# Fitting an antibody to a DUF982 protein

The site on this DUF982 domain-containing protein from Mesorhizobium poses a mixed chemical problem. Its strands and loops place hydrophobic side chains beside charged ones, so a binder must cover greasy surface without stripping water from polar groups and leaving them unpaired.

Target sequence: MRSFSSPVYVRTDRLGLCYGVDHVQKAAEQLRKWSKRGPRWHKAMILCQSALEGDPIDPQIIRKAFQAAAKEADMLFPSD

Starting antibody Fv: VH: EVQLVESGGGLVQPGRSLRLSCAASGFTSSMLAFHWARQVPGKGLEWVSGIEWATSYTEYADSVKGRFAMSRDNAKNSLYLEMNSLRTEDTALYYCAKQRVPRVGEGSSGFDVWGQGTTVTVSS VL: DIQMTQSPSSLSASVGDRVTITCRASQSISNWLSWYQQKPGKAPKLLINSASSLQSGVPPWFSGSGSGTDFTLTISSLQPEDFATYYCQQLYSYPTTFGQGTKVEIK

Structure prediction before any mutation:
Amino acid sequence: MRSFSSPVYVRTDRLGLCYGVDHVQKAAEQLRKWSKRGPRWHKAMILCQSALEGDPIDPQIIRKAFQAAAKEADMLFPSD
Amino acid sequence: EVQLVESGGGLVQPGRSLRLSCAASGFTSSMLAFHWARQVPGKGLEWVSGIEWATSYTEYADSVKGRFAMSRDNAKNSLYLEMNSLRTEDTALYYCAKQRVPRVGEGSSGFDVWGQGTTVTVSS
Amino acid sequence: DIQMTQSPSSLSASVGDRVTITCRASQSISNWLSWYQQKPGKAPKLLINSASSLQSGVPPWFSGSGSGTDFTLTISSLQPEDFATYYCQQLYSYPTTFGQGTKVEIK
Repeated sequence: MRSFSSPVYVRTDRLGLCYGVDHVQKAAEQLRKWSKRGPRWHKAMILCQSALEGDPIDPQIIRKAFQAAAKEADMLFPSD
Repeated sequence: EVQLVESGGGLVQPGRSLRLSCAASGFTSSMLAFHWARQVPGKGLEWVSGIEWATSYTEYADSVKGRFAMSRDNAKNSLYLEMNSLRTEDTALYYCAKQRVPRVGEGSSGFDVWGQGTTVTVSS
Repeated sequence: DIQMTQSPSSLSASVGDRVTITCRASQSISNWLSWYQQKPGKAPKLLINSASSLQSGVPPWFSGSGSGTDFTLTISSLQPEDFATYYCQQLYSYPTTFGQGTKVEIK
């Protein structure tokens, strides 16, 4: 499974602890847990599902979509 | 370097309200949490509340839950503690503190920057 | 809530002494424990994260050990600037809690 260029950090269920999402399968697993499912969530999930079914999608496109879904859901720790 | 400056403390009567402020400067990362902790003179430290800067997720100590509300203002780089229904037991020196948010697998991170505190006295 | 119990509550020591302070958690907290130093009239200063990881700028005569429920802060050779009150803090669950403190006084 192809990896993201760098992890996307998202909140866990504990204050002050974040989780690094570094490949497509982890991103799909996180998306399934989230209750806030807006347009960015749906785009990210479609891309993740297509890649997991074998479509040759650039993982960095999926990373960008996942990051946007995380921000939409108030789950994103931006790592500047 | 990160600096935290608390303000808004004072003398208030029981049942009244007070708002504490914490001006934060010098941070560039949003992978931070901020906390209020308090200390009665000659006594130990008690955690009061915390907030994740990036997500606004909050937690409270049971002793203040429902009475205190913690918030942040991104434009002003400030944290606030709204204290309602104050009791004499809330009398303390209140500190604002910063925590680096660790990643899963990195262990824990304590409060690495503290302000000098602001005193709240609740008395008749 | 997880209770943190420090021992001793206070101690007297001379410069150069080896000082040991213990902290016990009421349930396992893995290594999610920090140590702080606090001098009179000052805010706490973080010394150690994750039970044993020394913060930058903390003198090398401080060390920490332990996992689970039993933790130790060691000052291998006490210096004049190390007379202070020391606190442990568990970060395993909220509410995060501190030990009651250990005061290290000059003999």

Every structure and binding outcome here is computed, and none is measured. The prefixes H: and L: mark the binder's heavy and light chains, and unprefixed residues belong to the target. Numbering is sequential along each chain, not by an antibody scheme. Each trial mutates the incumbent, the best design so far, and its mutations carry forward only if the variant replaces it.

## CDR-H3 and the neighbouring loops

Trial 1 makes H:R103V in CDR-H3, where the arginine lies against Y9 and C18 and hydrogen-bonds to Y9. Predicted affinity decreases relative to the incumbent. Valine still meets both residues and adds Y19, but the hydrogen bond disappears, as does one between H:S30 and the P78 backbone. The added nonpolar contact probably does not repay these polar losses.

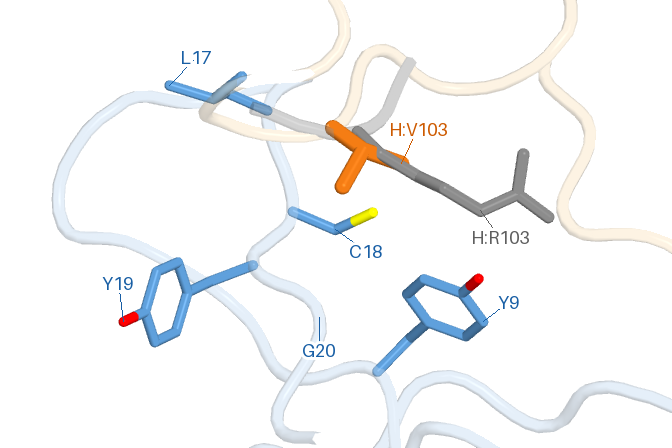
H:R103V near Y9, C18 and Y19, with the old side chain gray, the new one orange and target residues blue. Here and below, any dashes link polar atoms that lie close in one sampled model; the description keeps to bonds found in a majority of the models.

Trial 2 pairs H:V101I with L:Y92F. The valine nestles among G16, L17, C18 and F77, while the CDR-L3 tyrosine hydrogen-bonds through its backbone to R14. The variant is predicted to be a worse binder than the incumbent. Both new residues keep the same partners, so the contacts do not explain the decline.

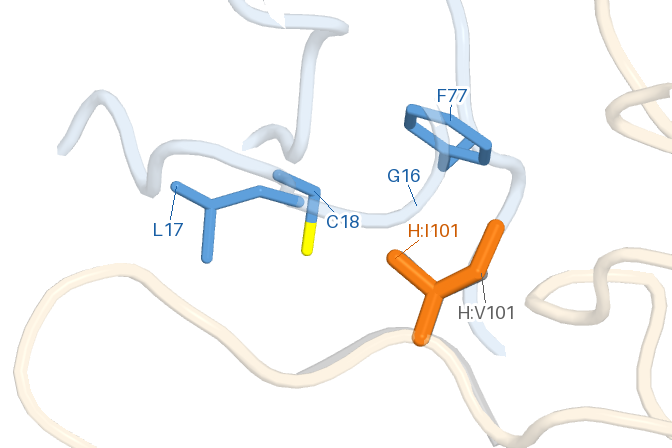
H:V101I among G16, L17, C18 and F77.

Trial 3 introduces H:G50K and H:T55R in CDR-H2. The glycine only grazes L15, whereas the threonine rests against R11, D74, M75 and F77. The modelled hold on the target becomes far looser. The variant cannot be placed reliably, so its contacts are unknown. Long cationic side chains might crowd the interface or repel R11.

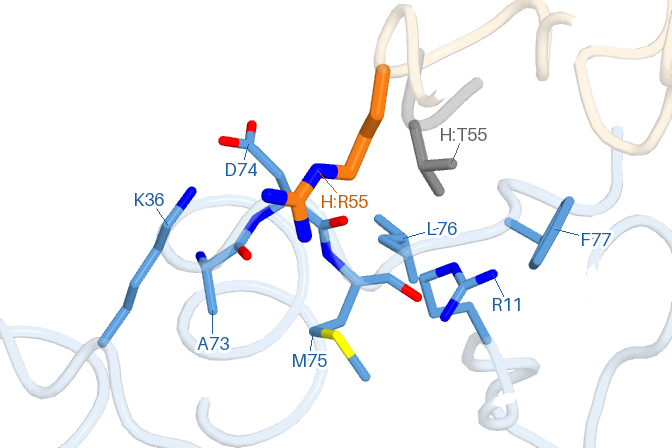
H:T55R, superimposed on the earlier design's pose, near R11, D74, M75 and F77.

Trial 4 makes H:V101R and L:Y92D, replacing the valine beside L17 and F77 and the tyrosine whose backbone bonds to R14. Computed affinity falls sharply. No dependable binding geometry emerges. Burying a charge in the valine's largely nonpolar surroundings is a plausible cost, though the aspartate may contribute too.

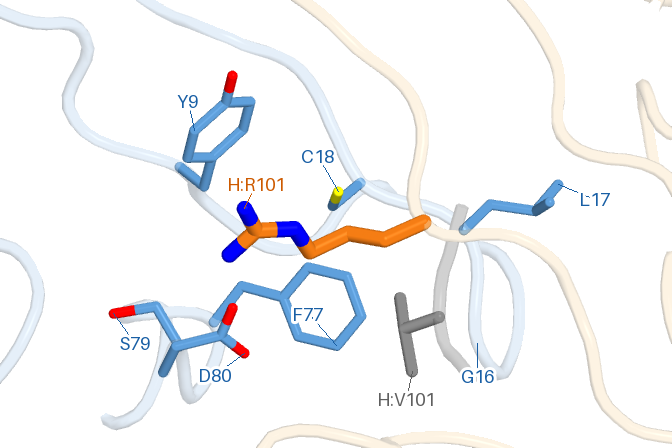
H:V101R with G16, L17, C18 and F77.

Trial 5 tests H:P102A alone. This CDR-H3 proline forms a backbone-to-backbone hydrogen bond with C18. The variant is predicted to be a far better binder and becomes the incumbent. Alanine keeps that bond and adds one to the G16 backbone. Proline's ring leaves its nitrogen without a hydrogen to donate, so the gain probably comes from supplying a backbone NH where the target can accept it.

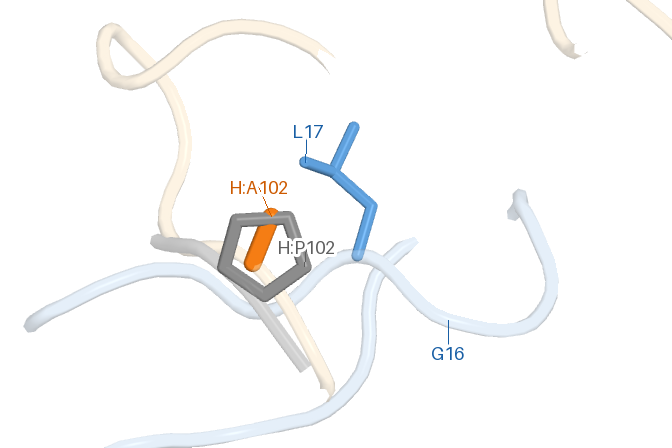
H:P102A beside G16 and L17.

## CDR-H2, between L15 and F77

Trial 6 combines H:S30D and H:T55Y. In the incumbent, the CDR-H1 serine just brushes F77 and P78, and the threonine contacts R11, D74, M75 and F77. The pair leaves the predicted hold much looser. Aspartate stays peripheral, while tyrosine meets D74 and L76 and bonds to the L76 backbone. It gives up R11, M75 and F77, and H:E52 also loses F77, suggesting that the ring is too large for the threonine's niche.

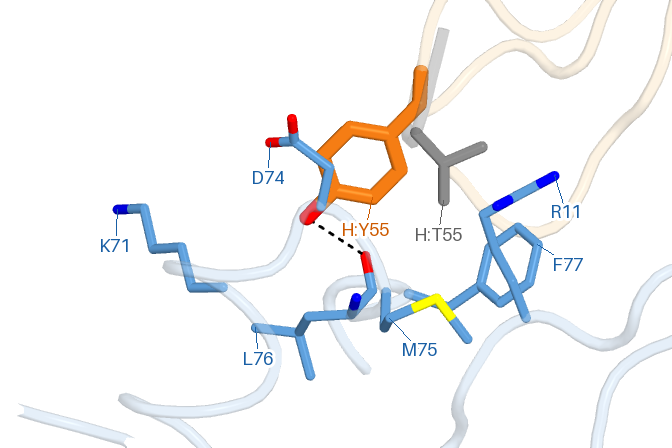
H:T55Y near R11, D74, L76 and F77.

Trial 7 makes H:I51T and H:T58A, at positions that only skim L15. Predicted affinity roughly matches that of the incumbent, which stays. H:T51 remains marginal and H:A58 has no lasting contact. Elsewhere, H:S56 gains hydrogen bonds to D74 and L:W32 loses R14, changes that may be minor or may cancel.

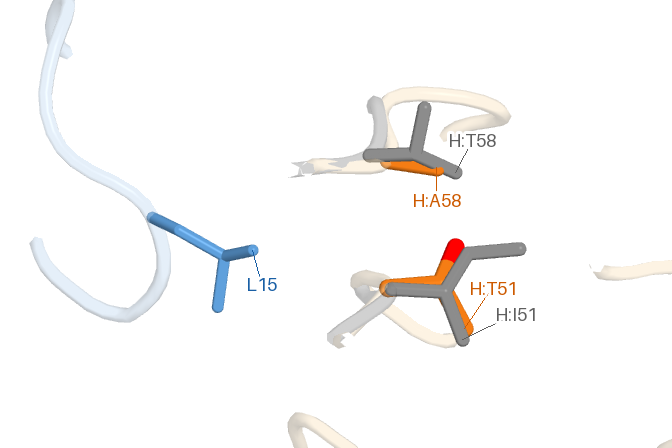
H:I51T and H:T58A with L15.

Trial 8 tests H:G50S, giving a small side chain to the glycine at the fringe of L15. The variant is modelled as a worse binder. Serine finds no steady partner on the target, H:E52 and H:Y57 lose L15, and H:E52 loses its bond to the G16 backbone. New light-chain contacts with R14 and L15 apparently do not compensate. A side chain here may disturb how its neighbours seat this target loop.

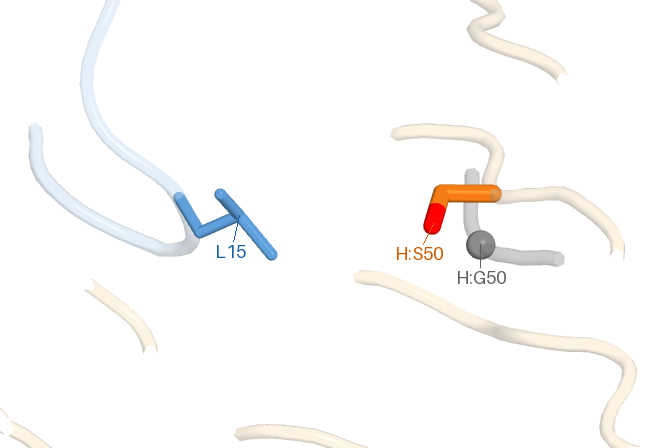
H:G50S near L15.

Trial 9 brings together H:I51F, H:E59W and H:A102S. The isoleucine grazes L15, the glutamate leans on it, and the alanine pairs with the backbone of G16 and C18. The computed hold is far looser. Serine preserves the pairing, but neither aromatic residue settles against L15, and H:E52 and H:Y57 lose the same contacts as in trial 8. Added bulk in CDR-H2 is a likely cause, although no mutation is isolated.

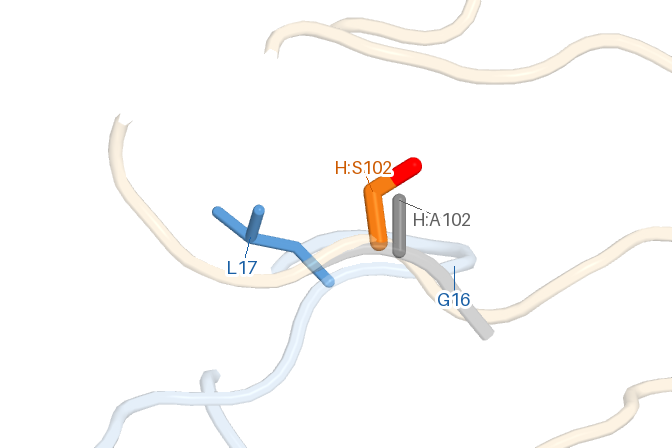
H:A102S beside G16 and L17.

## The surface around Y9 and C18

Trial 10 makes H:R103F, replacing the arginine that covers Y9 and C18 and hydrogen-bonds to Y9. Predicted affinity decreases. Phenylalanine covers the same residues but cannot make the bond. As with valine, nonpolar contact alone seems an incomplete substitute.

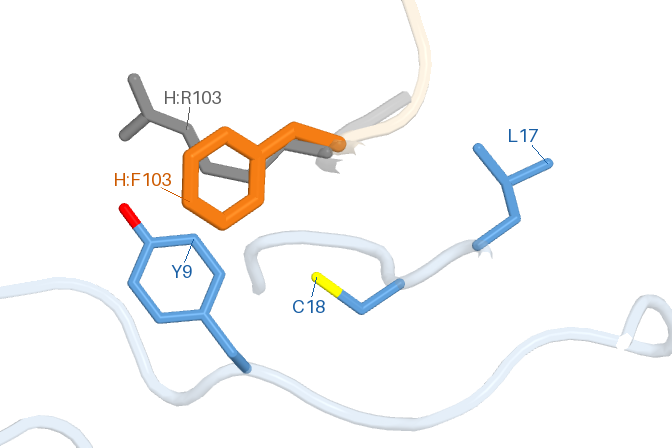
H:R103F with Y9, L17 and C18.

Trial 11 couples H:M31W with H:R103I. The CDR-H1 methionine touches F77, and the arginine still engages Y9 and C18. This variant is predicted to be a better binder and becomes the incumbent. Tryptophan spans Y9, C18 and F77 and hydrogen-bonds to the P78 backbone. Isoleucine retains Y9 and C18 without the arginine's bond, and H:V101 loses L17. Since the other nonpolar replacements of H:R103 fare worse, the broad indole ring plausibly offsets a cost there, but neither mutation is tested alone.

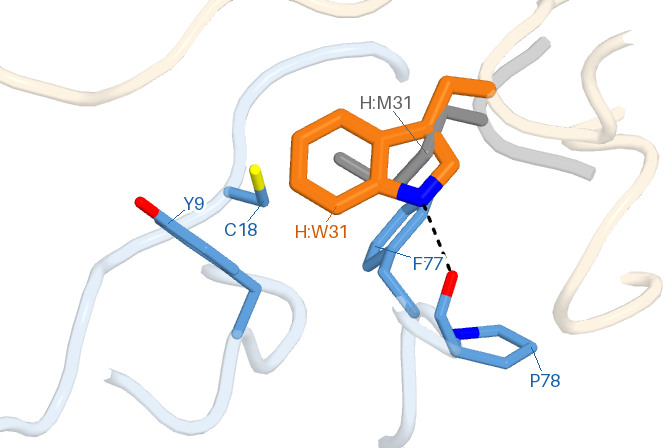
H:M31W with Y9, C18, F77 and P78.

## The R11 to L17 segment and the interface rim

Trial 12 makes H:E52D, H:Y57R and L:Y92Q. The glutamate forms a salt bridge with R11, bonds to the G16 backbone and touches L15 and F77. H:Y57 lies against R11 and L15, and the L:Y92 backbone bonds to R14. The predicted hold loosens. Glutamine keeps that backbone bond, but aspartate only brushes L15 and G16, and arginine shifts to D13 and R14, bonding to the D13 backbone. The shorter acid probably cannot reach R11, and losing the tyrosine's contacts may add to the cost.

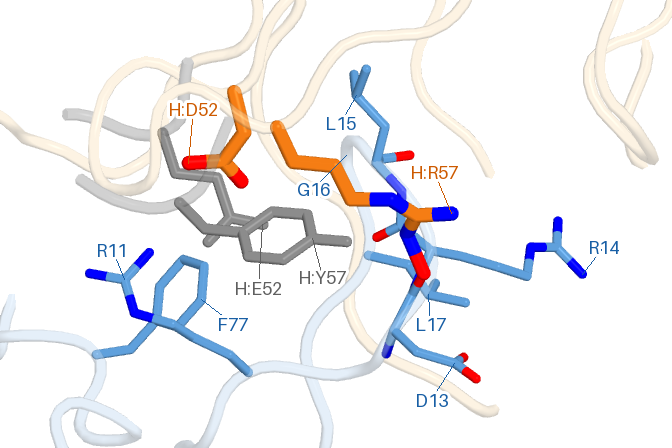
H:E52D and H:Y57R near R11, D13, R14, L15 and G16.

Trial 13 introduces H:S29I, H:T58W and H:V101F. The serine and threonine lightly touch D80 and L15, respectively, while the valine meets G16, C18 and F77. Computed affinity drops steeply. The first two positions remain marginal. Phenylalanine adds L17, but H:E52 loses F77 and H:I103 loses C18, so the ring may be wedging its neighbours away from the target.

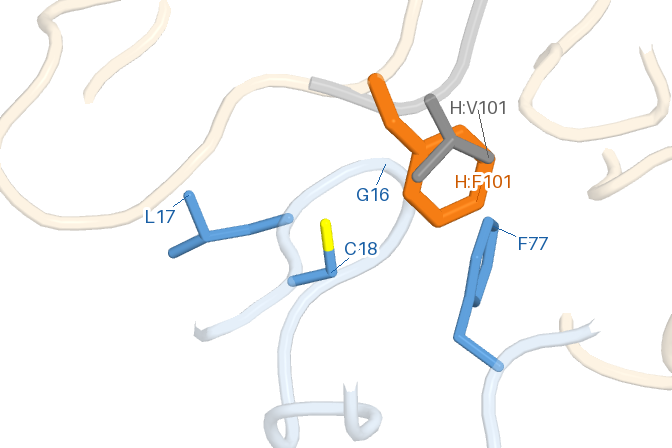
H:V101F among G16, L17, C18 and F77.

Trial 14 makes H:S29E, H:E59D and L:Y94D. The serine skims D80, the glutamate rests on L15, and the CDR-L3 tyrosine both touches L15 and bonds to its backbone. The variant is predicted to bind better and becomes the incumbent. L:D94 keeps the hydrogen bond and now lies against R14, while H:V101 regains L17. H:D59 only grazes L15, and H:E29 has no persistent partner. Extra negative charge near R14 may help, although no salt bridge appears there and the credit cannot be divided.

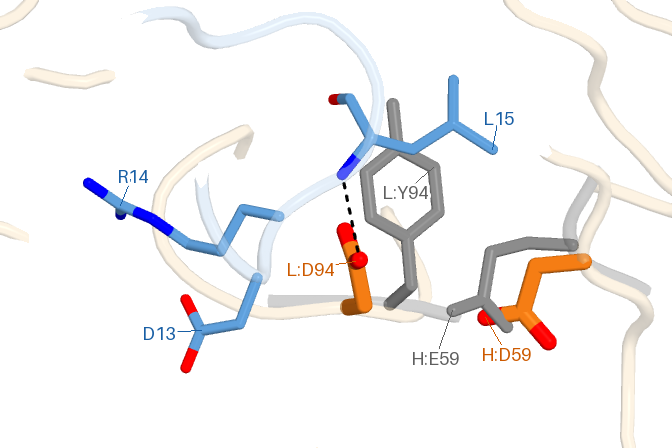
L:Y94D and H:E59D with D13, R14 and L15.

Trial 15 pairs H:Y57K with H:V101M. The tyrosine contacts R11 and L15, and the valine G16, L17, C18 and F77. The modelled hold is far looser. Lysine keeps L15 and bonds to the T12 backbone but leaves R11. Both methionine and H:I103 miss C18, and H:E52 loses F77. Charge repulsion near R11 and a poor fit for the longer methionine could both contribute.

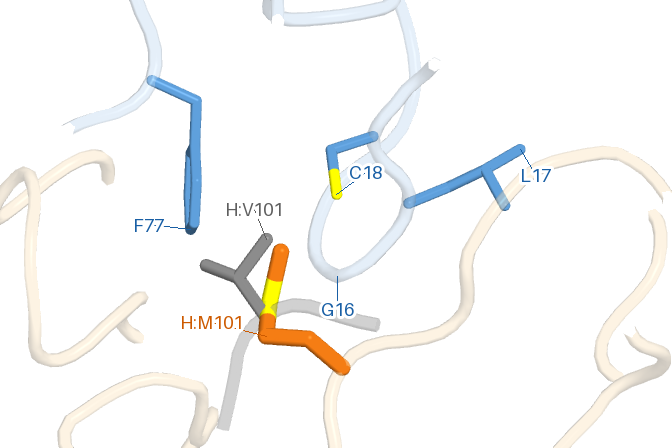
H:V101M with G16, L17, C18 and F77.

Trial 16 combines H:S30A, H:Y57L and L:S93K. The serines make glancing contact with P78 and R14, respectively, and the tyrosine covers R11 and L15. Predicted affinity decreases. Alanine and lysine hardly engage the target, leucine keeps the tyrosine's partners, and H:H35 gains L15. However, H:E52 loses both its R11 salt bridge and F77, which suggests that the tyrosine helps organise this neighbourhood.

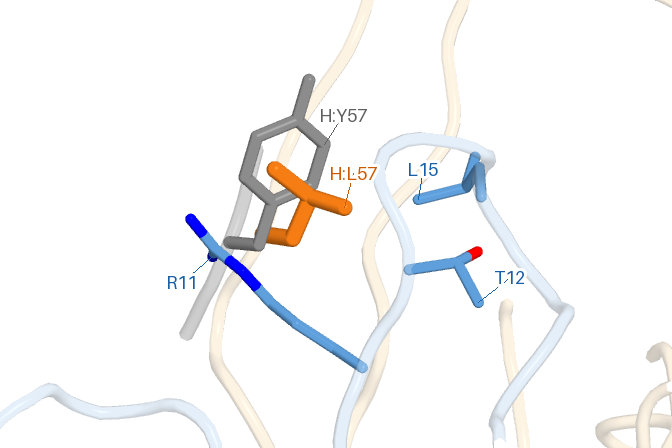
H:Y57L near R11, T12 and L15.

Trial 17 makes H:E29Y and H:A54I. The glutamate has no stable target contact, and the CDR-H2 alanine sits against F77. The variant is predicted to be about as good a binder as the incumbent, which is retained. Tyrosine likewise finds no partner, while isoleucine keeps F77 and adds P78. This edge seems to accept larger side chains without rewarding them.

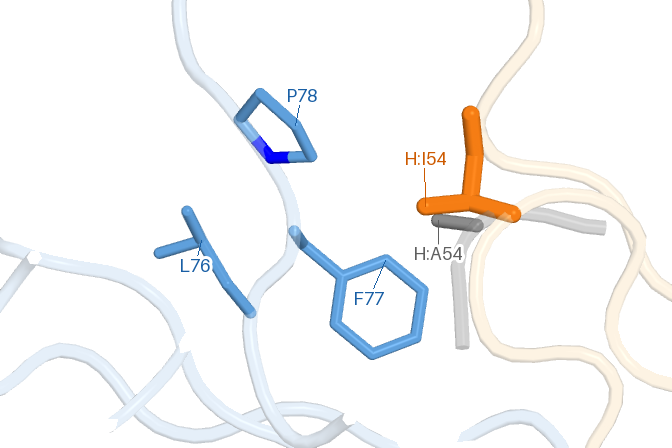
H:A54I beside L76, F77 and P78.

Trial 18 tests H:Y57P with H:A102T, replacing the tyrosine against R11 and L15 and the alanine paired with G16 and C18. The expected hold is looser. Threonine preserves the backbone pairing, but proline contacts only R11. H:H35 picks up L15, and H:E52 again loses F77. Removing the tyrosine is a plausible cause, though a cost from threonine cannot be excluded.

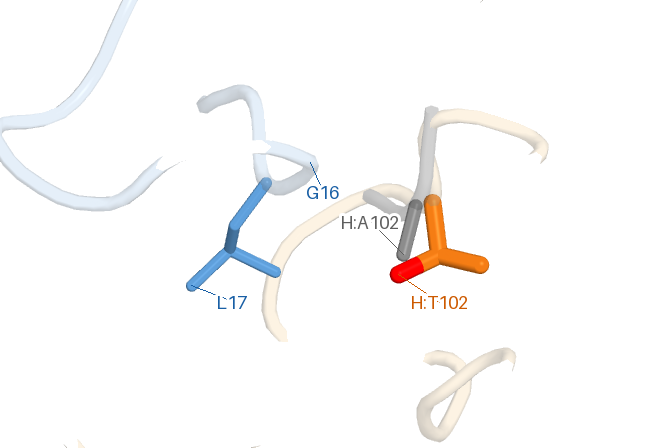
H:A102T beside G16 and L17.

## The whole interface

The best design overall comes from trial 14 and carries H:S29E, H:M31W, H:E59D, H:P102A, H:R103I and L:Y94D. It is predicted to bind far better than the starting antibody, and its interface is modelled with confidence.

Final sequence: VH: EVQLVESGGGLVQPGRSLRLSCAASGFTESWLAFHWARQVPGKGLEWVSGIEWATSYTDYADSVKGRFAMSRDNAKNSLYLEMNSLRTEDTALYYCAKQRVAIVGEGSSGFDVWGQGTTVTVSS VL: DIQMTQSPSSLSASVGDRVTITCRASQSISNWLSWYQQKPGKAPKLLINSASSLQSGVPPWFSGSGSGTDFTLTISSLQPEDFATYYCQQLYSDPTTFGQGTKVEIK

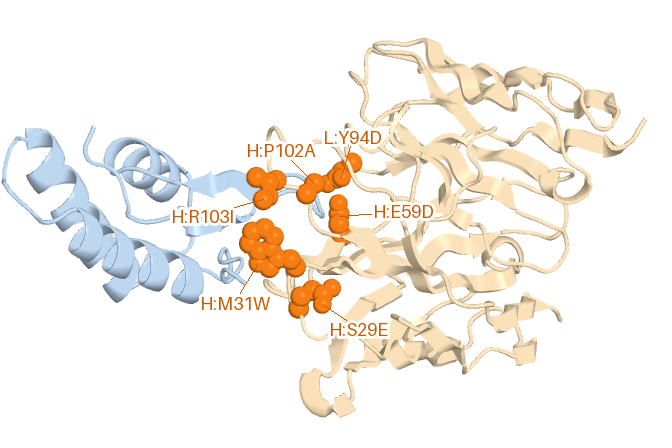
The whole final complex, with the target pale blue, the binder pale orange and side chains that differ from the start shown as orange spheres.

The predictions most clearly favour a CDR-H3 that pairs its backbone with G16 and C18, using a free NH at H:102, as alanine provides, and support from H:V104. Around that pairing they favour nonpolar cover: a compact valine at H:101, H:V104 against L17 and Y19, and H:W31, in combination with H:I103, across Y9, C18 and F77.

Near R11 and L15, they favour the reach of glutamate at H:52, a small threonine at H:55, tyrosine at H:57 and glycine at H:50. The light chain meets R14 through L:W32, the L:Y92 backbone and L:D94, whose predicted benefit is seen only alongside H:E29 and H:D59.

The predictions argue against proline at H:102, a side chain at H:50, and swapping H:R103 for a nonpolar residue on its own. They also disfavour larger or cationic residues at H:55 and H:101, a shorter acid at H:52, and replacement of H:Y57, although these cautions rest on combined mutations and are less certain.